# Antibody Fv edits against a RiboL-PSP-HEPN domain-containing protein

The target is a RiboL-PSP-HEPN domain-containing protein from Pseudomonadota.

Target sequence (residues unprefixed below): MTDERLRIPIDDPYLHALGLAIVAFARLEWNASYCCERLEPGYIATIEPRRKTAGKIASDLVKMVAAVTDPVLRGAIAEPADEFKALVEDRNGLLHGKPATALNGDQRLFRGGHEWSIPEVNELADAFVRTSLKLNALLYNELAAL

Starting Fv (heavy chain H:, light chain L:, each numbered sequentially): VH: QVQLQQPGTDLVKPGASVKLSCKASGYTSTFLFMHWVKQRPGQGLEWIGNIILKKDRVNQNEKFKNKATLTVDKSSSTAYMHLSSLTSEDSAVYYCAIDIRALDYWGQGTTLTVSS VL: DIVMTQSQKFMSTSVGDRVSVTCKASQNIEYLVAWYQQKPGQSPKALIYSLSKRFSGVPDRFTGSGSGTDFTLTISDVQSEDLTEYFCEQTLSRPYTFGGGTKLEIK

Folding the sequences together gives this model.
């Protein structure tokens, strides 16, 4: 019995790093979606029917923040919203990475000739977690009364 | 690996302006925050603000809103901080730092001396 | 602004000791605290992020702990190169703020 998913071998540490990044991004995306919901009630119900991507959710959040009239509230949300939008670009760069053999012989994903190494994947996952926590904190503070 | 290059020193007169630079290299991310941090002699660290290198979006400590202006040249990956109306209070080491998880990578700092 | 307080500006220790540098936030910052080391004439070096995670190349003798508002950087088996200054930082919200610093000195 041959598992065709393993036809080209890939090391468990790399799969672990990729898996953590995927889960961390999912939590980030959903915290961003909840921020959208607080700013525009009913937003989450639009995601599946309108097939909204993480990129669309990020663009929507940035537009909602720009429309906030209270400058203190707008300032608090703007940075983590911009962080989320830019991190979607890096998530896409990882997921659309070109598989190739790195110099040490390992299978890795590449972006424009540059390797997504385990340390870089882990750095990206940590950035997802930090931005997720910033957005989550807004839900209990600046956005709590909405 | 991320590297940050800053000029080592600058000497200026009171009332003048200066533009400090920080050149970033060795990164793959399209999104990095470049932070500026002030340290006066014998004192702690003070956050001035940040700029997103690829997006030219600035977030700034309100304490510095009339002192510092942050910009970036995206094509050269060089961040700039313009300090205006210099006084002796502006004499300090100014660091740039790249924020991924915290301030992961630091420049060597530029020592600014404001004196007559 | 979130105030980060390092109540001890100086601490005396000896090579081989275990020492703890404390930092208190004026409000809950979750676990978004970082620690930096700064040797004289050098830029800060990142040690710890997100409460307890070490940056690459940071020795195991450096550990971060705490919760909410009370944070500790512990150095076990202090080495002579560790006798320098340490800063905490909150990374939750703007303006990002640093503790005033704690210098470790020879006893």
């Amino acid at each position: 019995m041959t598992d065709e998913r393993l036809r080209i071998p890939i090391d468990d540490p790399y799969l672990h790093a990729l898996g953590l990044a995927i889960v961390a991004f999912a939590r980030l995306e959903w915290n961003a979606s909840y921020c959208c919901e607080r700013l525009e009630p009913g937003y989450i119900a639009t995601i599946e029917p309108r097939r909204k991507t993480a990129g669309k959710i990020a663009s929507d959040l940035v537009k909602m923040v720009a429309a906030v009239t209270d400058p203190v509230l707008r300032g608090a949300i703007a940075e983590p919203a911009d962080e989320f939008k830019a991190l979607v670009e890096d998530r896409n760069g990882l997921l659309h990475g070109k598989p190739a053999t790195a110099l040490n012989g390992d299978q890795r994903l590449f972006r424009g000739g540059h390797e997504w190494s385990i340390p870089e994947v882990n750095e990206l996952a940590d950035a997802f977690v930090r931005t997720s926590l910033k957005l989550n904190a807004l839900l209990y503070n600046e956005l709590a009364a909405l | 690996q991320v590297q940050l290059q800053q000029p080592g020193t600058d000497l200026v007169k009171p009332g003048a302006s200066v533009k400090l630079s920080c050149k970033a290299s060795g990164y793959t991310s399209t999104f990095l925050f470049m932070h500026w941090v002030k340290q006066r002699p014998g004192q702690g660290l003070e956050w001035i603000g940040n700029i997103i290198l690829k997006k030219d979006r600035v977030n700034q400590n309100e304490k510095f809103k009339n002192k510092a202006t942050l910009t970036v040249d995206k094509s050269s990956s060089t961040a700039y901080m313009h300090l205006s109306s210099l006084t002796s209070e502006d004499s300090a080491v100014y660091y740039c730092a790249i924020d991924i998880r915290a301030l992961d990578y630091w420049g060597q700092g530029t020592t600014l001396t404001v004196s007559s | 602004d979130i105030v980060m307080t390092q109540s001890q500006k100086f601490m005396s220790t000896s090579v081989g000791d275990r020492v703890s540098v404390t930092c208190k936030a004026s409000q809950n910052i979750e676990y978004l605290v970082a620690w930096y080391q700064q040797k004289p004439g050098q830029s800060p070096k990142a040690l710890i992020y997100s409460l307890s995670k070490r940056f690459s190349g940071v020795p195991d003798r450096f550990t971060g702990s705490g919760s909410g508002t009370d944070f500790t950087l512990t150095i076990s088996d202090v080495q002579s190169e560790d006798l320098t200054e340490y800063f905490c930082e909150q990374t939750l919200s703007r303006p990002y703020t640093f503790g005033g610093g704690t210098k470790l000195e020879i006893k």

All structures and binding changes here are computed predictions, not measurements.

## H:Arg101→Ala and L:Leu92→Met

Think of this pair as a predicted downgrade to binding. In the parent sequence, H:Arg101 in CDR-H3 lies against Glu123 and Asp126 and forms a salt bridge with Glu123, while L:Leu92 in CDR-L3 only grazes Lys134 and Ala137. The variant has no reliable pose. Losing a positive charge beside two acids is the likelier cause, though neither edit is tested alone.

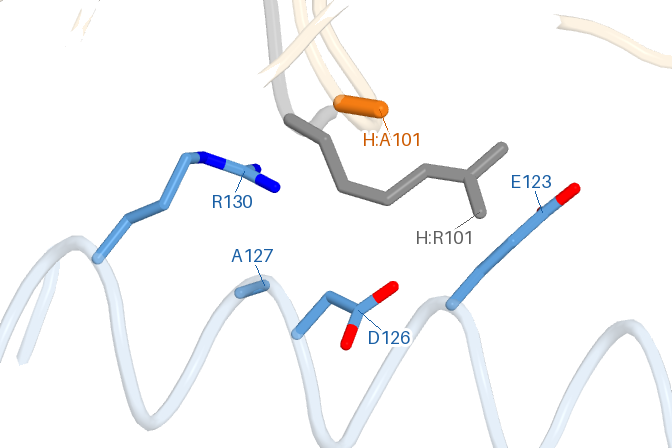
H:Arg101→Ala near Glu123, Asp126 and Arg130, with the old side chain gray, the new one orange and target residues blue. Dashes in these pictures mark polar contacts in a single prediction; the text goes by what most predictions agree on, which may be fewer bonds.

## H:Arg57→Pro and L:Tyr96→Asp

H:Arg57→Pro with L:Tyr96→Asp — predicted call: worse. H:Arg57 in CDR-H2 pairs with Asp82, and L:Tyr96 in CDR-L3 hydrogen-bonds to Glu79 and Lys134. The variant cannot be placed with confidence. Proline cannot keep the salt bridge, and aspartate would bring a negative charge toward Glu79, so either could be responsible.

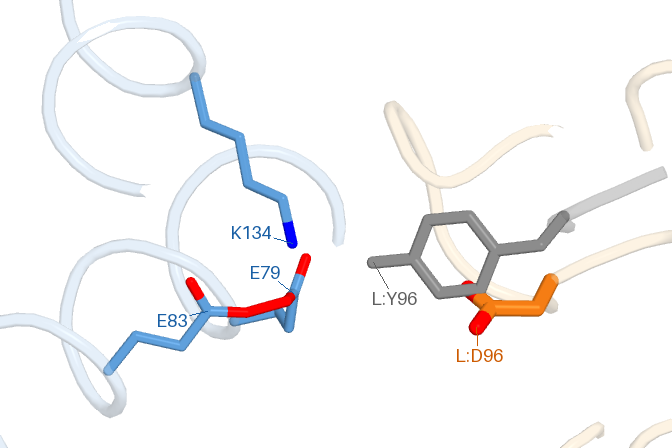
L:Tyr96→Asp with Glu79, Glu83 and Lys134.

## H:Ile100→His

The H:Ile100→His variant is likely to bind the target less avidly than the parent sequence. The CDR-H3 isoleucine rests against Glu123, and with histidine the binding mode becomes uncertain. A polar ring may fit this spot less well than an aliphatic side chain.

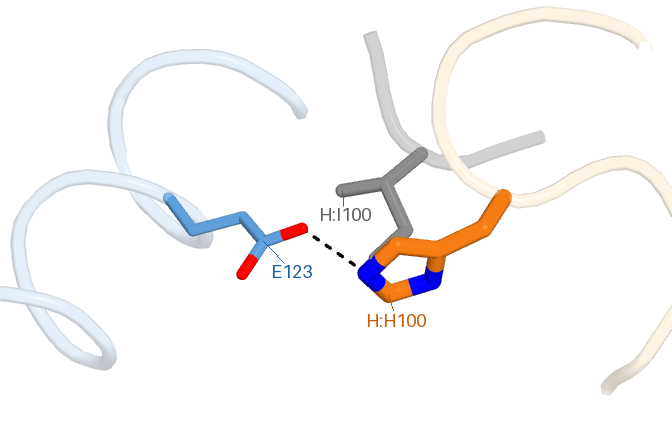
H:Ile100→His beside Glu123.

## H:Asn50→Trp and L:Leu92→Tyr

What these edits do, basically, is reduce predicted binding. H:Asn50 in CDR-H2 hydrogen-bonds to Glu79, whereas L:Leu92 makes only glancing contact. No dependable pose emerges. Two large rings may crowd the interface, and the asparagine's bond is probably lost.

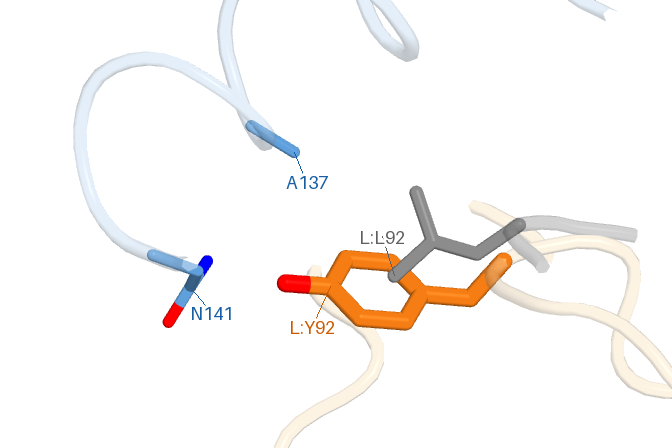
L:Leu92→Tyr near Ala137 and Asn141, with the variant laid onto the parent's pose.

## H:Ser29→Phe

Think of H:Ser29→Phe as a large predicted upgrade to binding. The CDR-H1 serine offers just a hydrogen bond to Asp90. Phenylalanine reaches across Asp90, Trp116, Glu120, Glu123 and Leu124, and covering the nonpolar tryptophan and leucine plausibly outweighs the lost bond. Nearby, H:Thr28 gains a hydrogen bond to Glu120. This variant becomes the parent sequence.

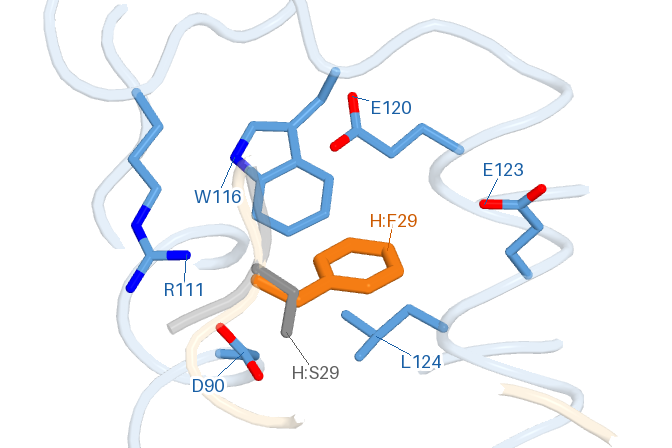
H:Ser29→Phe among Asp90, Trp116, Glu120, Glu123 and Leu124.

## H:Thr30→Tyr

H:Thr30→Tyr — predicted call: about the same. Tyrosine keeps this CDR-H1 position's contacts with Ala86 and Glu89 and its backbone hydrogen bond to Asp90. The threonine side chain's bond to Asp90 disappears, and H:Lys55 loses its salt bridge to Glu89 and sits near the like-charged Lys85. The hydroxyl at H:30 appears dispensable. The parent sequence is unchanged.

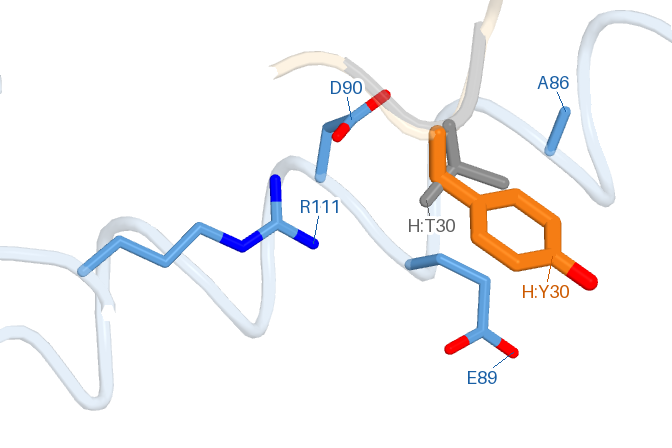
H:Thr30→Tyr with Ala86, Glu89 and Asp90.

## H:Lys55→Tyr and L:Arg94→Asp

This variant is likely to bind the target about as well as the parent sequence. In CDR-H2, H:Tyr55 trades the lysine's salt bridge to Glu89 for a hydrogen bond and adds contact with Lys85 and Ala86. In CDR-L3, L:Asp94 gives up the arginine's hydrogen bond to the Gly75 backbone and sits close to Glu79, another acid. Gains and losses may cancel, and neither edit is kept.

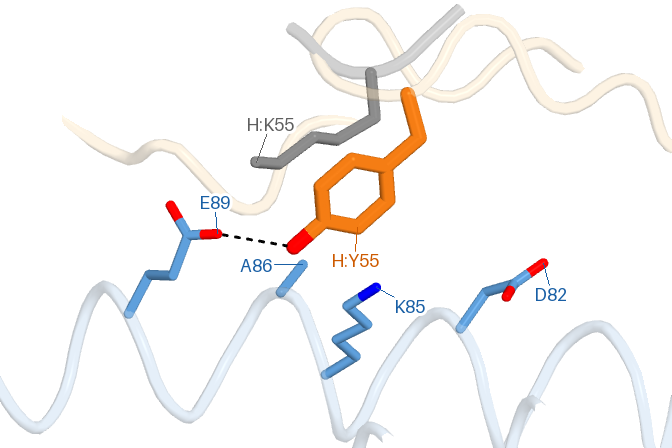
H:Lys55→Tyr with Lys85, Ala86 and Glu89.

## H:Thr30→Ala and L:Arg94→Val

What this pair does, basically, is boost predicted binding. H:Ala30 loses the side-chain bond to Asp90 and the contact with Ala86, but retains the backbone bond and still touches Glu89. L:Val94 lies against Glu79 instead of reaching to Gly75, without the charge repulsion that aspartate would bring. L:Tyr96 also gains packing with Lys134, and H:Ile52 with Asp82. The credit cannot be divided, and both edits carry forward.

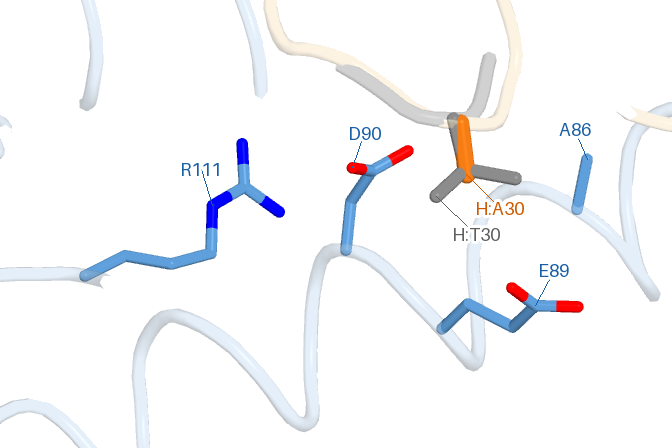
H:Thr30→Ala with Ala86, Glu89 and Asp90.

## H:Asp99→Gly

Think of H:Asp99→Gly as a large predicted downgrade to binding. The CDR-H3 aspartate forms a salt bridge with Arg130, despite sitting near the like-charged Glu83. With glycine there is no trustworthy pose. The bridge seems to matter much more than the repulsion, although glycine may also loosen the loop.

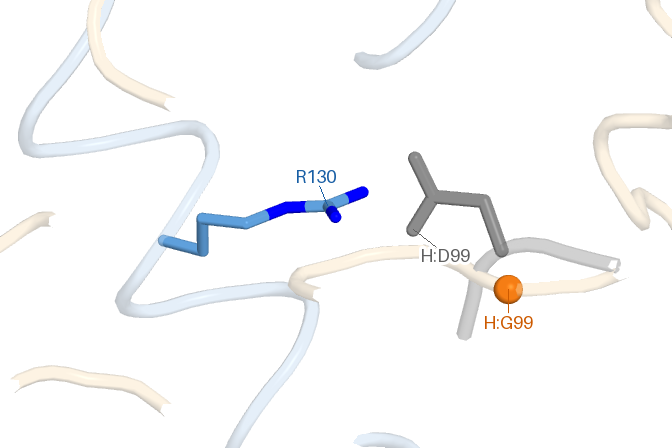
H:Asp99→Gly near Arg130, with the variant laid onto the parent's pose.

## H:Phe29→Ser, H:Asp99→Pro, H:Ile100→Leu and H:Arg101→Asn

These four edits — predicted call: much worse. They remove the ring beside Trp116, the H:Asp99 bridge to Arg130 and the H:Arg101 bridge, here made to Asp126. H:Ile100 has only faint contacts in this parent. The complex is not confidently modelled, and with so many losses at once, little can be learned about the leucine.

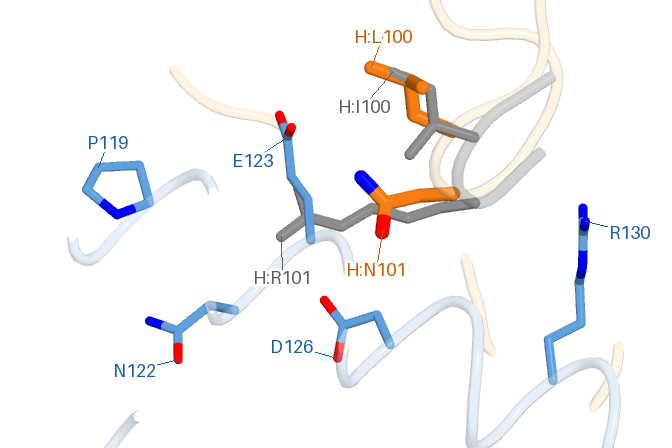
H:Arg101→Asn and H:Ile100→Leu near Glu123, Asp126 and Arg130, with the variant laid onto the parent's pose.

## H:Phe29→Tyr and L:Thr91→Asp

This variant is likely to bind the target more avidly than the parent sequence. H:Tyr29 keeps a ring against Asp90, Trp116 and Glu123 and adds a hydrogen bond to Glu123. In CDR-L3, L:Thr91 only brushes Lys134, and L:Asp91 lightly touches both Arg130 and Lys134, whose positive charges should suit it. Either edit could contribute, and both enter the parent sequence.

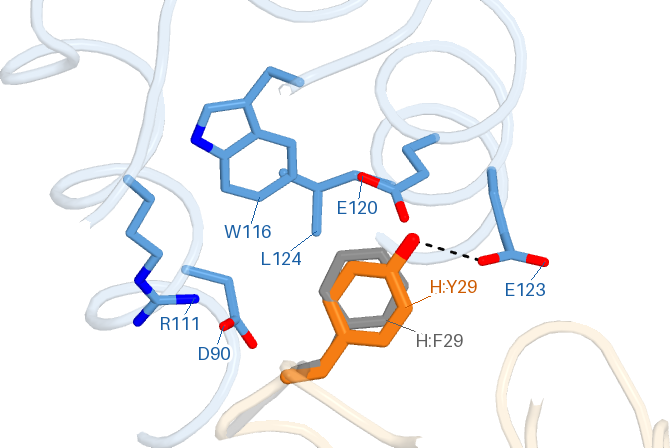
H:Phe29→Tyr with Asp90, Trp116, Glu123 and Leu124.

## H:Asp56→Gly

What H:Asp56→Gly does, basically, is leave predicted binding about as it was. Neither side of the swap gives this CDR-H2 position a lasting contact with the target, which probably explains the indifference. The aspartate stays.

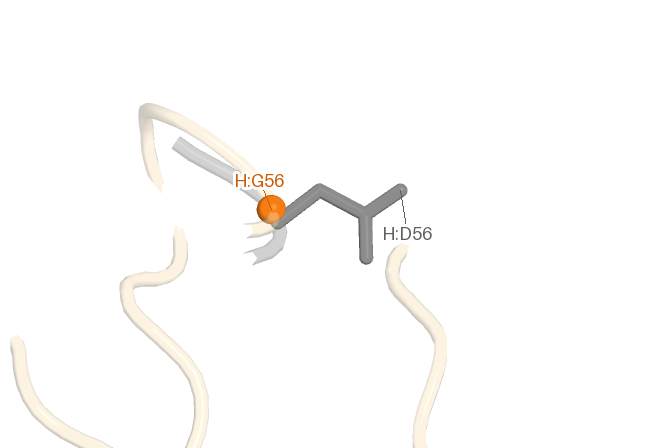
H:Asp56→Gly, with no target residue close enough to be drawn.

## H:Thr28→Glu, H:Tyr29→Asn, H:Arg101→Leu and L:Leu32→Pro

Think of this set as a major downgrade to predicted binding. In the parent sequence, H:Thr28 touches His114, H:Tyr29 lies against Trp116, H:Arg101 bridges to both Glu123 and Asp126, and L:Leu32 in CDR-L1 meets Arg130 and Leu133. The variant finds no convincing pose. Losing the ring and the positive charge could explain this, but proline may also distort CDR-L1.

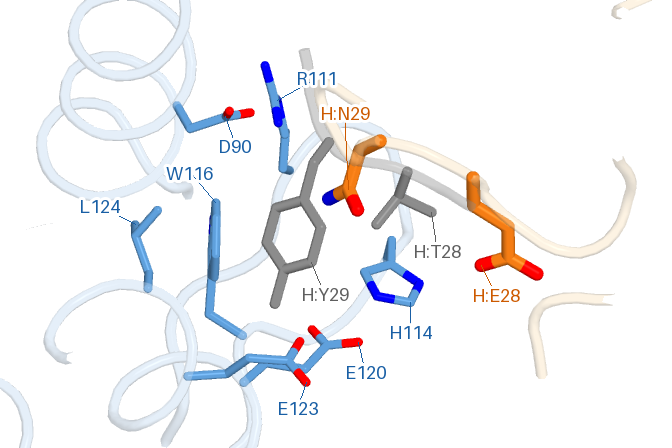
H:Tyr29→Asn and H:Thr28→Glu near His114, Trp116 and Glu123, with the variant laid onto the parent's pose.

## H:Tyr29→Leu, H:Arg101→Tyr, L:Leu32→Lys and L:Asp91→Ser

This combination — predicted call: much worse. Leucine cannot reproduce the H:Tyr29 bond to Glu123, and tyrosine cannot make the H:Arg101 salt bridges. L:Lys32 would put a positive charge near Arg130 just as L:Asp91's negative charge is removed. The pose is unresolved, so these explanations remain inferences.

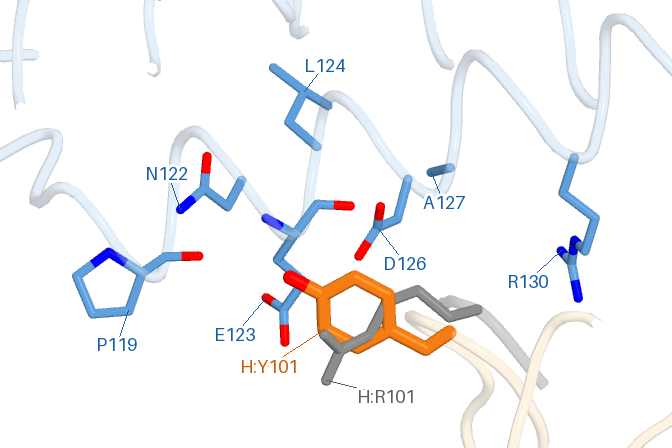
H:Arg101→Tyr near Glu123, Asp126 and Arg130, with the variant laid onto the parent's pose.

## H:Ile52→Leu, H:Ile100→Leu, H:Ala102→Gly and L:Tyr31→Ile

This variant is expected to bind the target more avidly than the parent sequence. H:Leu52 in CDR-H2 contacts Ala86, where isoleucine met Asp82. H:Leu100 keeps Glu123, adds Ala127 and makes a backbone hydrogen bond to Arg130, while H:Arg101 loses its own. H:Gly102 skims Arg130 as alanine did, and L:Ile31 in CDR-L1 preserves the contact with Leu133. H:Tyr29 also gains contact with Leu124.

A closer nonpolar fit against the two target alanines is a plausible reason, though no edit is isolated. All four carry forward.

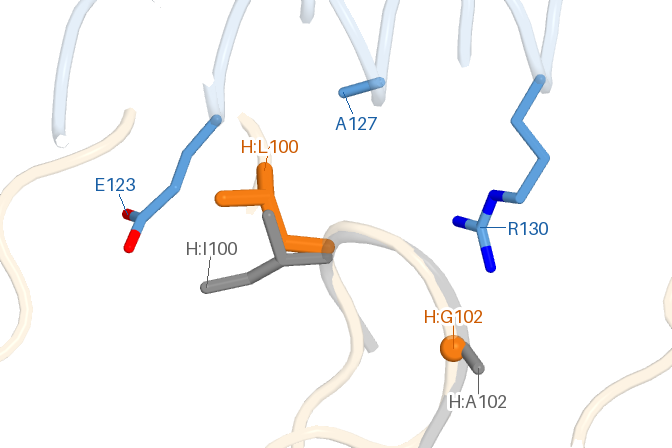
H:Ile100→Leu and H:Ala102→Gly with Glu123, Ala127 and Arg130.

## H:Tyr29→His and H:Arg101→Glu

What this pair does, basically, is sharply reduce predicted binding. H:His29 still touches Trp116 and hydrogen-bonds to Glu120, but loses Asp90, Leu124 and the bond to Glu123. H:Glu101 replaces a salt bridge with a negative charge close to Glu123 and Asp126. Next door, H:Leu100 loses its contacts with Glu123, Ala127 and Arg130, suggesting that repulsion displaces CDR-H3. New light-chain contacts with Lys134 evidently do not compensate, and neither edit is kept.

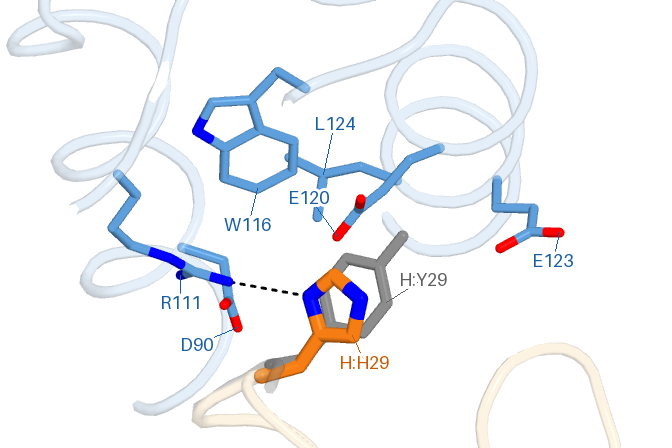
H:Tyr29→His with Asp90, Trp116, Glu120, Glu123 and Leu124.

## Final design

The best design is the variant that introduces H:Leu52, H:Leu100, H:Gly102 and L:Ile31, on top of H:Tyr29, H:Ala30, L:Asp91 and L:Val94. It has a confidently modelled interface and is predicted to bind far better than the starting Fv.

Final sequence: VH: QVQLQQPGTDLVKPGASVKLSCKASGYTYAFLFMHWVKQRPGQGLEWIGNILLKKDRVNQNEKFKNKATLTVDKSSSTAYMHLSSLTSEDSAVYYCAIDLRGLDYWGQGTTLTVSS VL: DIVMTQSQKFMSTSVGDRVSVTCKASQNIEILVAWYQQKPGQSPKALIYSLSKRFSGVPDRFTGSGSGTDFTLTISDVQSEDLTEYFCEQDLSVPYTFGGGTKLEIK

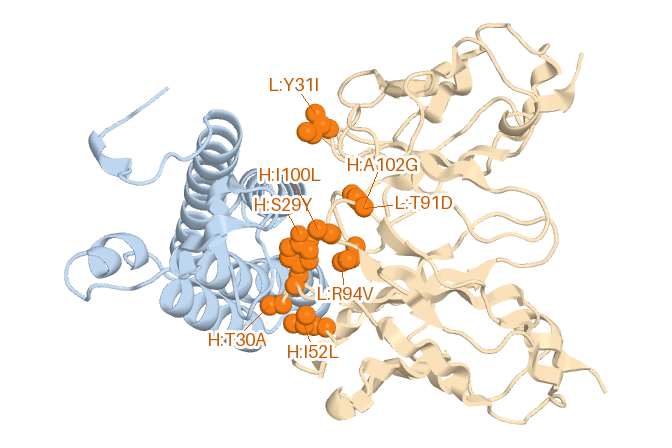
The final complex, with the target pale blue, the binder pale orange and side chains that differ from the start shown as orange spheres.

## What the target wants

The predictions favor a large aromatic side chain at H:29, against Trp116 and Leu124. Phenylalanine gives the clearest single-edit gain, and tyrosine can also hydrogen-bond to Glu123.

They also favor complementary charges along this mostly acidic, helical surface. H:Arg101 faces Glu123 and Asp126, L:Lys53 pairs with Asp126, and H:Arg57 with Asp82. The basic Arg130 takes acids, forming salt bridges with H:Asp99 and, in the final design, L:Asp91. H:Asn50 and L:Tyr96 hydrogen-bond to Glu79, and the tyrosine also bonds to Glu83 and Lys134.

Aliphatic side chains appear to suit the spaces between: H:Leu100 at Ala127, H:Leu52 at Ala86, L:Ile31 and L:Leu32 at Leu133, and L:Val94 beside Glu79. H:30 bonds to Asp90 through its backbone and accepts small or large side chains, while H:55 and H:56 also seem tolerant.

The predictions argue against glycine at H:99 and histidine at H:100. Every variant that replaces H:Arg101, or swaps the phenylalanine or tyrosine at H:29 for something smaller, also fares worse, though always alongside other edits. Keep that ring and that positive charge, and avoid placing an acid opposite Glu123 and Asp126.